Q: The target is a macro domain-containing protein from Qingdaovirus, possibly a single domain of it: MSIRIVKGDAITALLNGDIDYLVHQTNAVGGFGSGIAGQIRKRIPQAYQAYKDNYDFWINQGYDNIPLGNISTGGNVIHLHSQLNYGRSGKRYTNYGAMANGFNYLPEVLYDMDESPEDIVIGLPYLMGCGLGGGDWNIVYELIEQCLAPNVKEVIIYQL

The starting nanobody, numbered sequentially, is: QVQLVETGGGLVQAGGSLRLSCVASGGTFRVLTMGWFRQAPGKERDFVAGIRFKRGSTYYQDSVKGRFTISRDNAKNTVYLQMNSLKPEDTAVYYCKAKIVELGEEDILNDVWGRGTLVTVSS

Folding the sequences together gives this model.
Amino acid sequence: MSIRIVKGDAITALLNGDIDYLVHQTNAVGGFGSGIAGQIRKRIPQAYQAYKDNYDFWINQGYDNIPLGNISTGGNVIHLHSQLNYGRSGKRYTNYGAMANGFNYLPEVLYDMDESPEDIVIGLPYLMGCGLGGGDWNIVYELIEQCLAPNVKEVIIYQL
Amino acid sequence: QVQLVETGGGLVQAGGSLRLSCVASGGTFRVLTMGWFRQAPGKERDFVAGIRFKRGSTYYQDSVKGRFTISRDNAKNTVYLQMNSLKPEDTAVYYCKAKIVELGEEDILNDVWGRGTLVTVSS
């Protein structure tokens, strides 16, 4: 199991076949318009549709939002619902416990998709959860190292 | 409008072998993955084997490991399934599936299925 940081665009890497799945953090309140989510919505519309369908499912069950730590998938994109809200206030919206729970749940999701996690290459964006989400990359990187990387073949972190 | 065409199905006695092929064609596209699913009478469609076209890595349902081998020819957008030591329970319609990227002003990921090819294994 290994982690690499490379220059590049994770969405392009997914569409070129360099990675098998793209993981990114999403909010839990139905937004999908900024940062990498906006580019995913544009280039992989079925990934957005899957996020929207999952959000609608939880709202229809009587929840105010997607329960944190849950995952949804579409178009080989994995939505990690690890922040409740979003904003520009400078506060931390990223929930590290939810991120860890999502990473630990991911192998089950991969098995359900007929994947062997030990053969899967995951891509994710550098500073995931750290921009407007307000997370600390040292903490997020440690979560990737301890909760994600041991369960898959390789993690590639894409820095634009 | 990418299409998948399977060939190589047929009738074979138990212990025998068959080789399935599936060709993706139509338009301008890149293949990300191709694989095989099968549907026996009265059952749901089950995964059999898959291959990632760029990396060449393969993955298999447990029941076919060691008996089936998936391979590809990148230049021909073709996937193959070599089926050895066939058993009557391998009898099914075998479907090719591909995840493809349609190339254009924006590249769009799509799933495409073939029409299937019948494999019958007699005892």
């Amino acid at each position: 199991m290994s982690i690499r940081i490379v220059k590049g665009d994770a969405i392009t890497a997914l569409l070129n076949g360099d990675i098998d799945y793209l993981v990114h953090q999403t909010n839990a309140v139905g937004g999908f318009g900024s940062g990498i989510a906006g580019q995913i919505r544009k280039r992989i519309p079925q990934a957005y549709q899957a996020y929207k369908d999952n959000y609608d499912f939880w709202i229809n069950q009587g929840y105010d939002n997607i329960p944190l730590g849950n995952i949804s998938t579409g178009g080989n994109v994995i939505h990690l619902h690890s922040q409740l809200n979003y904003g520009r206030s400078g506060k931390r919206y990223t929930n590290y416990g939810a991120m860890a729970n999502g990473f630990n749940y991911l192998p089950e999701v991969l098995y359900d998709m007929d994947e062997s996690p030990e053969d899967i290459v995951i891509g994710l964006p550098y500073l995931m959860g750290c921009g407007l989400g307000g997370g600390d990359w040292n903490i997020v990187y440690e979560l990737i190292e301890q909760c994600l990387a041991p369960n898959v073949k390789e993690v590639i972190i894409y820095q634009l | 409008q990418v299409q998948l065409v399977e060939t190589g199905g047929g009738l074979v006695q138990a212990g025998g072998s068959l080789r399935l092929s599936c060709v993706a064609s139509g338009g301008t596209f890149r293949v990300l993955t191709m694989g095989w699913f099968r549907q026996a009478p009265g059952k749901e469609r089950d995964f059999v084997a898959g291959i990632r076209f760029k990396r060449g890595s393969t993955y298999y349902q447990d029941s076919v490991k060691g008996r089936f081998t998936i391979s590809r020819d990148n230049a021909k957008n073709t996937v193959y399934l070599q089926m050895n030591s066939l058993k009557p329970e391998d009898t099914a319609v075998y479907y090719c599936k591909a995840k493809i990227v349609e190339l254009g002003e924006e590249d769009i990921l799509n799933d495409v299925w073939g029409r299937g090819t019948l494999v019958t294994v007699s005892s």

A: All structures and binding effects here are computed estimates, untested by experiment.

Q: Does the binder's Tyr59Leu + Leu109Tyr mutant gain or lose affinity compared with the starting template?

A: It is predicted to lose a great deal. In CDR3, Leu109 rests against the target's Leu15 and Gly75, while Tyr59 in CDR2 only grazes target Asp114 and Glu115. The mutant has no reliable pose. Tyrosine may be too bulky at 109, but neither substitution is isolated.

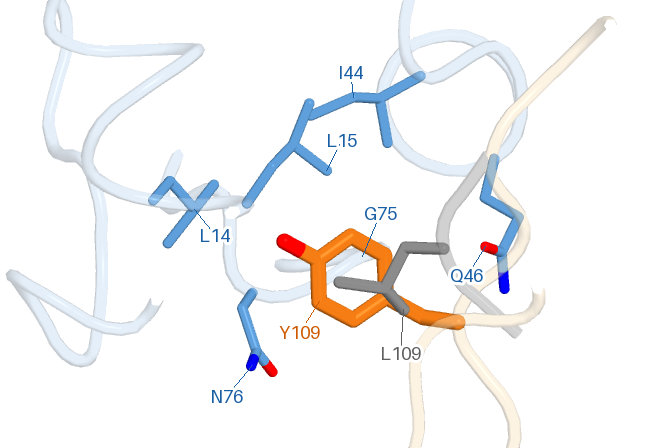
Leu109Tyr near target Leu15, Gln46 and Gly75, with the old side chain gray, the new one orange and target residues blue. These views use one predicted model apiece and draw its polar contacts as dashes; the discussion ignores those that don't recur across predictions.

Q: True or false: Lys54Ser, in CDR2, changes binding very little.

A: False; predicted binding deteriorates. Lys54 lies against target Gly17 and forms a salt bridge with Asp18. Short, neutral serine only brushes Gly17, and the missing charge pair probably matters in this pose.

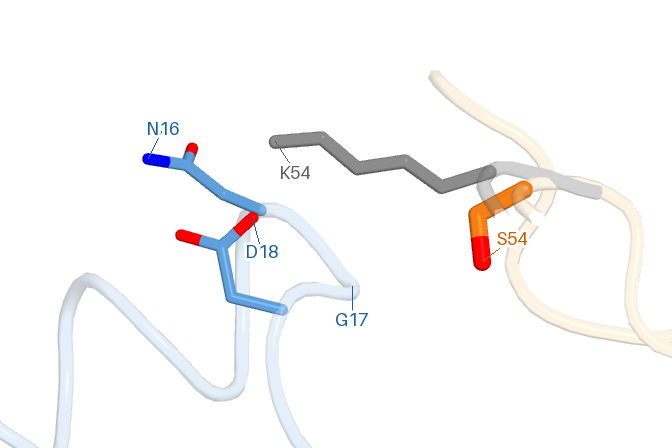
Lys54Ser beside target Asn16, Gly17 and Asp18.

Q: Say the binder carries Arg52Leu + Glu106Gln + Asn110Thr. Gain, loss or no real change?

A: A large predicted loss, with no dependable pose. Arg52 in CDR2 pairs with the target's Asp20 and Glu115, which leucine cannot do. It is the likeliest cause, since the CDR3 residues Glu106 and Asn110 hardly reach the target, but the effects cannot be separated.

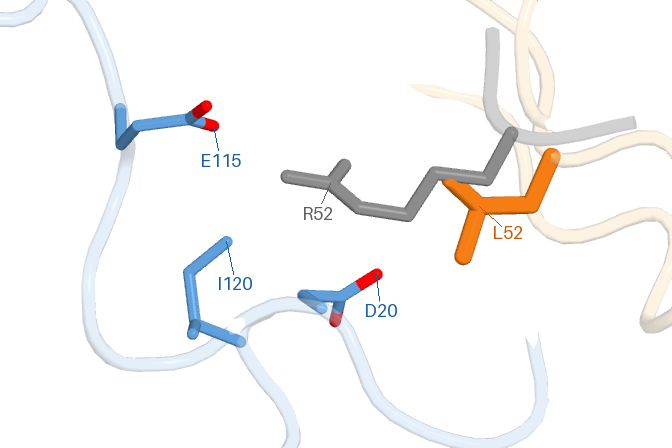
Arg52Leu near target Asp20, Glu115 and Ile120.

Q: True or false: Lys54Gly + Asp107Glu + Ile108Tyr would boost affinity.

A: False; expected affinity falls sharply, and no convincing pose emerges. Glycine cannot bridge to target Asp18. The CDR3 substitutions enlarge residues that only skim the target near Arg43, and they may contribute too.

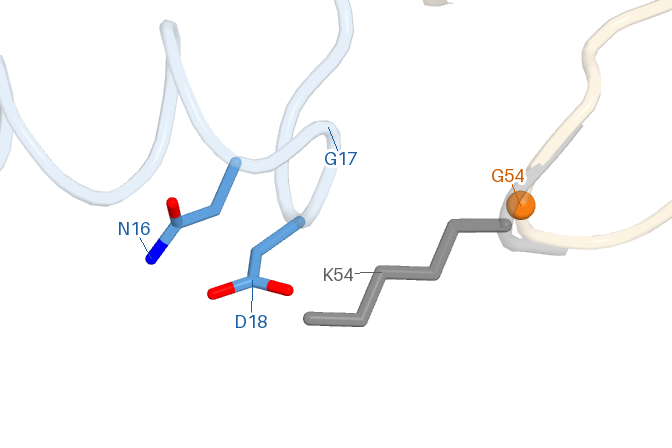
Lys54Gly beside target Asn16, Gly17 and Asp18.

Q: After Arg30Gln + Lys54Tyr + Asp107Ile, does the nanobody bind more or less avidly?

A: Apparently neither; modelled binding is about level, so the template stays. In CDR1, Gln30 gives up arginine's hydrogen bonds to target Leu15 and Asn16. Tyr54 loses the Asp18 bridge, and Ile107 remains peripheral. However, the pose shifts: binder Leu32 and Arg52 meet target Gly17, and framework Phe47 moves from target Asp114 to Asp119. This may compensate, so Lys54 is not indispensable in every arrangement.

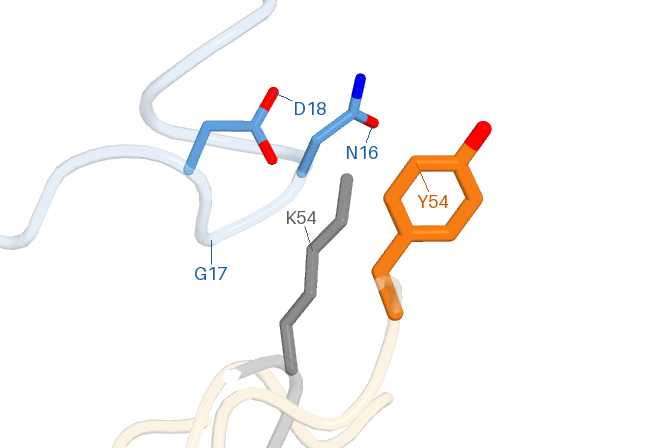
Lys54Tyr beside target Asn16, Gly17 and Asp18.

Q: Does Tyr59Arg + Glu106Thr gain or lose affinity?

A: It gains predicted affinity and becomes the template. Where tyrosine made glancing contact, Arg59 lies along target Asp114 and Glu115 and hydrogen-bonds to Ser116 and the Asp114 backbone. A long, positive donor plausibly suits this acidic stretch. Thr106 stays marginal, near target Lys42 and Arg43, though its share is unknown.

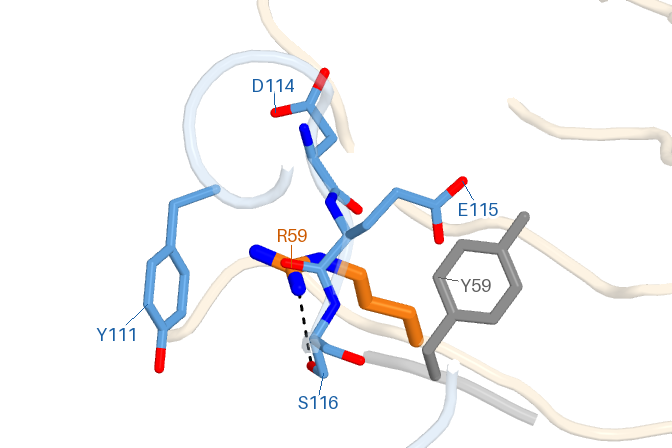
Tyr59Arg with target Asp114, Glu115 and Ser116.

Q: True or false: Leu32Ile, in CDR1, changes binding very little.

A: False; computed binding weakens. Both side chains lightly touch the target from Leu14 to Gly17, so local contacts don't explain it. Farther away, binder Leu109 loses its packing on target Asn76.

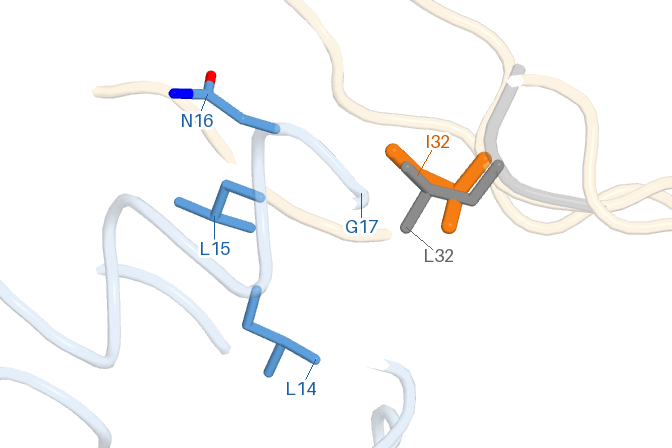
Leu32Ile alongside target Leu14, Leu15, Asn16 and Gly17.

Q: Suppose Lys99Arg goes into CDR3. Gain, loss or no real change?

A: A predicted gain, and it is carried forward. Arginine keeps lysine's hydrogen bond to target Asn76, adds one to Gln46 and leans on Gly75. Its broader, donor-rich tip seems to help in this pose. Binder Leu32 and Thr106 also settle against target Leu15 and Lys42, respectively.

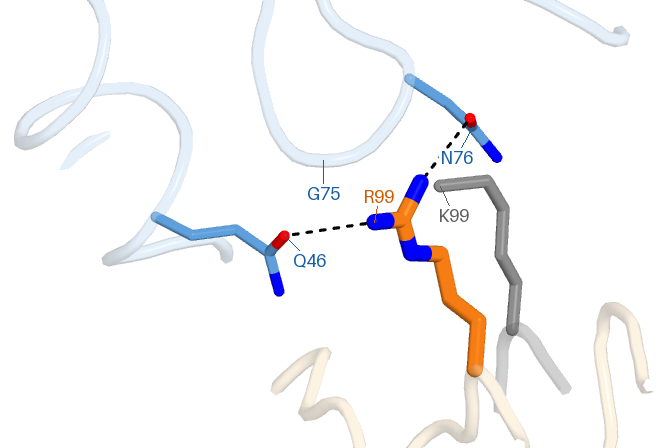
Lys99Arg with target Gln46, Gly75 and Asn76.

Q: True or false: Ile108Tyr alone would boost affinity.

A: False; modelled affinity goes down. Isoleucine sits on target Pro45, whereas tyrosine lies against Gln46. Neighboring Leu109 gains contacts, but binder Arg30 loses its hydrogen bond to target Asn16, and binder Leu32 and Phe47 lose packing. The ring may fit only at a cost elsewhere.

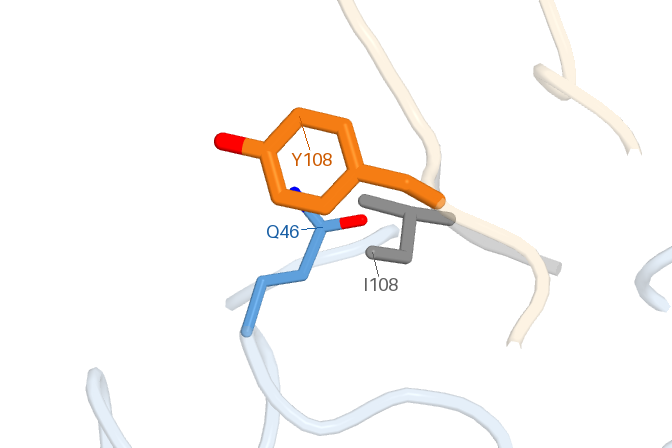
Ile108Tyr near target Gln46, with the old binder laid onto the new pose.

Q: After Thr33Arg + Ser57Tyr + Leu109Ile, is binding more or less avid?

A: More avid, the models suggest, making this the template. Neither Thr33 in CDR1 nor Ser57 in CDR2 holds the target steadily. Arg33 now forms salt bridges with target Asp20 and Glu115, while Tyr57 hydrogen-bonds to Asp119 and packs against it and Lys153. Ile109 keeps the contact with target Leu15 and Gly75 but leaves Ile44. The pose shifts, with binder Lys54 and Arg55 resting on target Asp18. Longer side chains reaching acidic groups probably help, though no substitution can take sole credit.

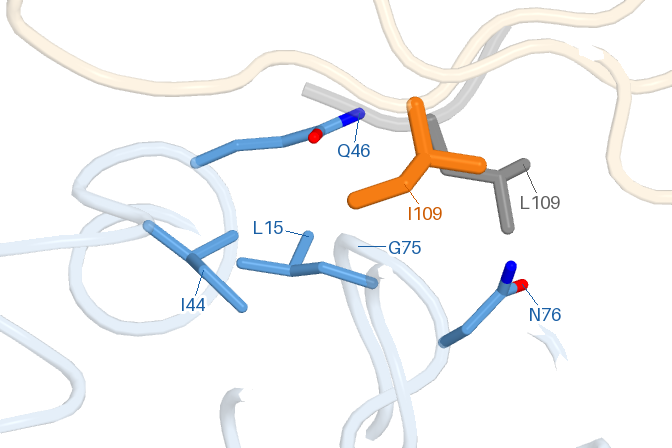
Leu109Ile near target Leu15, Ile44, Gln46 and Gly75, with the old binder laid onto the new pose.

Q: Does Arg99Gln + Val101Trp + Ile108Leu, all in CDR3, gain or lose affinity?

A: It is expected to lose heavily. In this template, Arg99 engages target Tyr21, Asn76 and Glu115; glutamine bonds only to Asn76. Trp101 sits on target Leu15 as valine does, and Leu108 presses on Gln46. Binder Asp107 loses both its packing on Leu15 and its backbone hydrogen bond with target Arg43. Tryptophan's bulk may displace the loop, but that is not isolated.

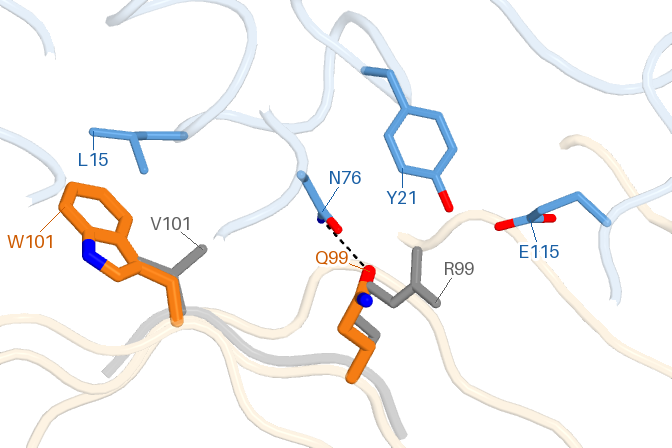
Arg99Gln + Val101Trp with target Leu15, Tyr21, Asn76 and Glu115.

Q: True or false: Arg30Phe + Arg59His + Thr106Trp changes binding very little.

A: False; predicted binding deteriorates badly. Phe30 touches target Leu15 but cannot make arginine's hydrogen bonds to Leu15 and Asn16. His59 merely packs on target Asp119, where Arg59 forms a salt bridge while also bonding to Ser116. Trp106 rests on target Pro45 like threonine, and binder Asp107 again loses its hold. The polar losses may add up.

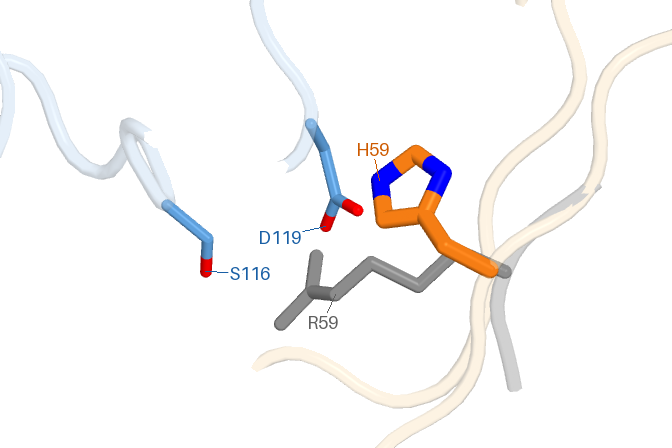
Arg59His near target Ser116 and Asp119.

Q: Say we introduce Arg52Asn + Ile108Gln. Gain, loss or no real change?

A: A large computed loss. Asn52 trades the salt bridge with target Asp20 for a hydrogen bond to the Gly17 backbone, and binder Tyr57 comes away from target Asp119. Position 108 only grazes target Gln46 either way, so losing Arg52 is again the likelier cause.

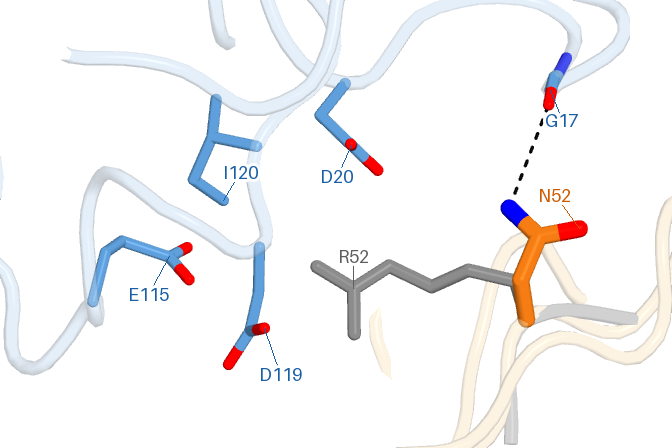
Arg52Asn near target Gly17, Asp20 and Asp119.

Q: True or false: Asn110Ser would boost affinity.

A: False; predicted affinity stays about level, and the template is kept. Asn110 just skims target Gln46 and serine makes no lasting contact, so there seems little to lose.

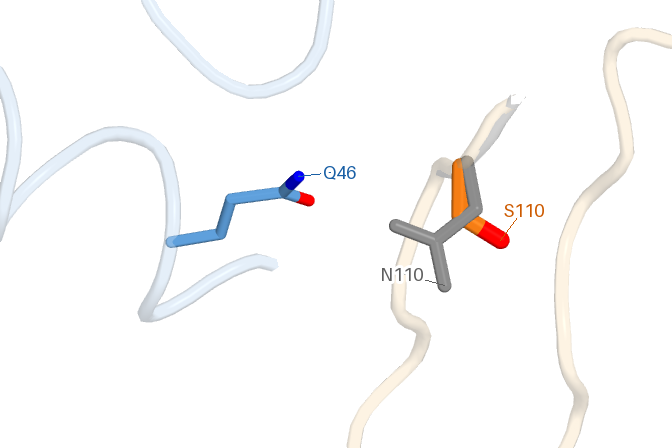
Asn110Ser near target Gln46.

Q: After Arg99Leu, is binding more or less avid?

A: Apparently neither; modelled binding is about the same, and Arg99 stays. Leucine gives up the hydrogen bond to target Tyr21 and the salt bridge with Glu115, and scarcely reaches Asn76, while binder Ile109 gains packing on target Leu14. The contacts don't readily explain this tolerance. Arg99 may matter less once Arg33 also pairs with Glu115, which suggests that losing it does not by itself account for the drop in the Arg99Gln mutant.

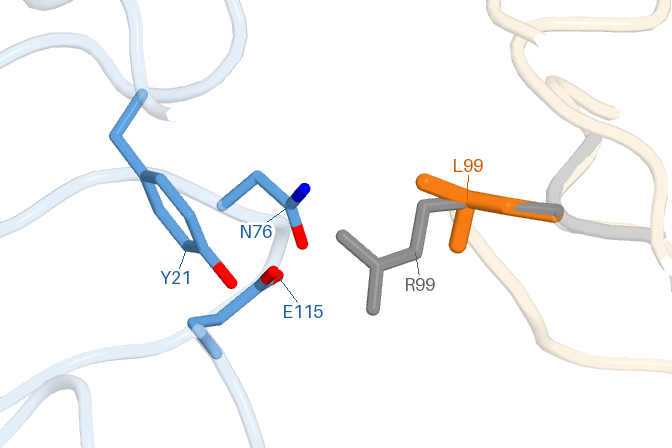
Arg99Leu near target Tyr21, Asn76 and Glu115.

Q: Which design comes out best?

A: The template carrying Thr33Arg + Ser57Tyr + Tyr59Arg + Lys99Arg + Glu106Thr + Leu109Ile. It is predicted to bind far better than the start, with a confidently modelled interface: QVQLVETGGGLVQAGGSLRLSCVASGGTFRVLRMGWFRQAPGKERDFVAGIRFKRGYTRYQDSVKGRFTISRDNAKNTVYLQMNSLKPEDTAVYYCKARIVELGETDIINDVWGRGTLVTVSS

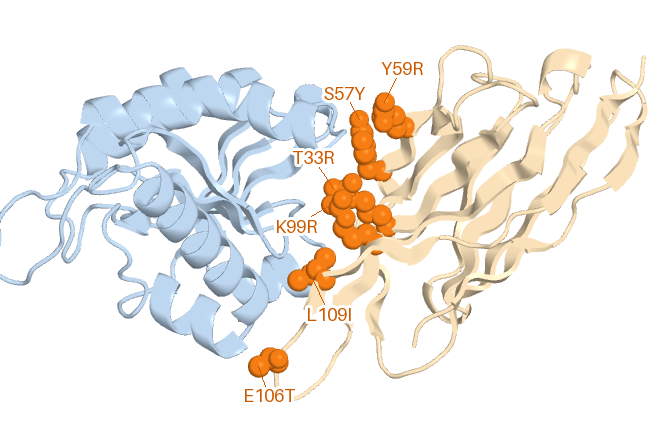
The final complex, with the target pale blue, the binder pale orange and side chains that differ from the start as orange spheres.

Q: What does this target want from a binder?

A: The predictions favor long, positive side chains facing its acidic residues: binder Arg33, Arg52 and Arg55 at target Asp20, Arg33 also at Glu115, Lys54 at Asp18, and Arg59 at Asp119 and Ser116. Binder Tyr57 adds a ring and hydroxyl against Asp119, and Arg30 donates hydrogen bonds to target Leu15 and Asn16.

Around target Leu15 and Gly75, they favor modest aliphatic side chains, the binder's Val101 and Ile109, with CDR3 backbone bonds to target Arg43 and Gln46. Binder position 110 tolerates serine, and 99 tolerates leucine in the final setting.

They argue against serine at binder position 54, isoleucine at 32 and tyrosine at 108. On evidence from combined substitutions only, they also disfavor replacing Arg52 or Arg59, or putting large aromatics elsewhere in CDR3.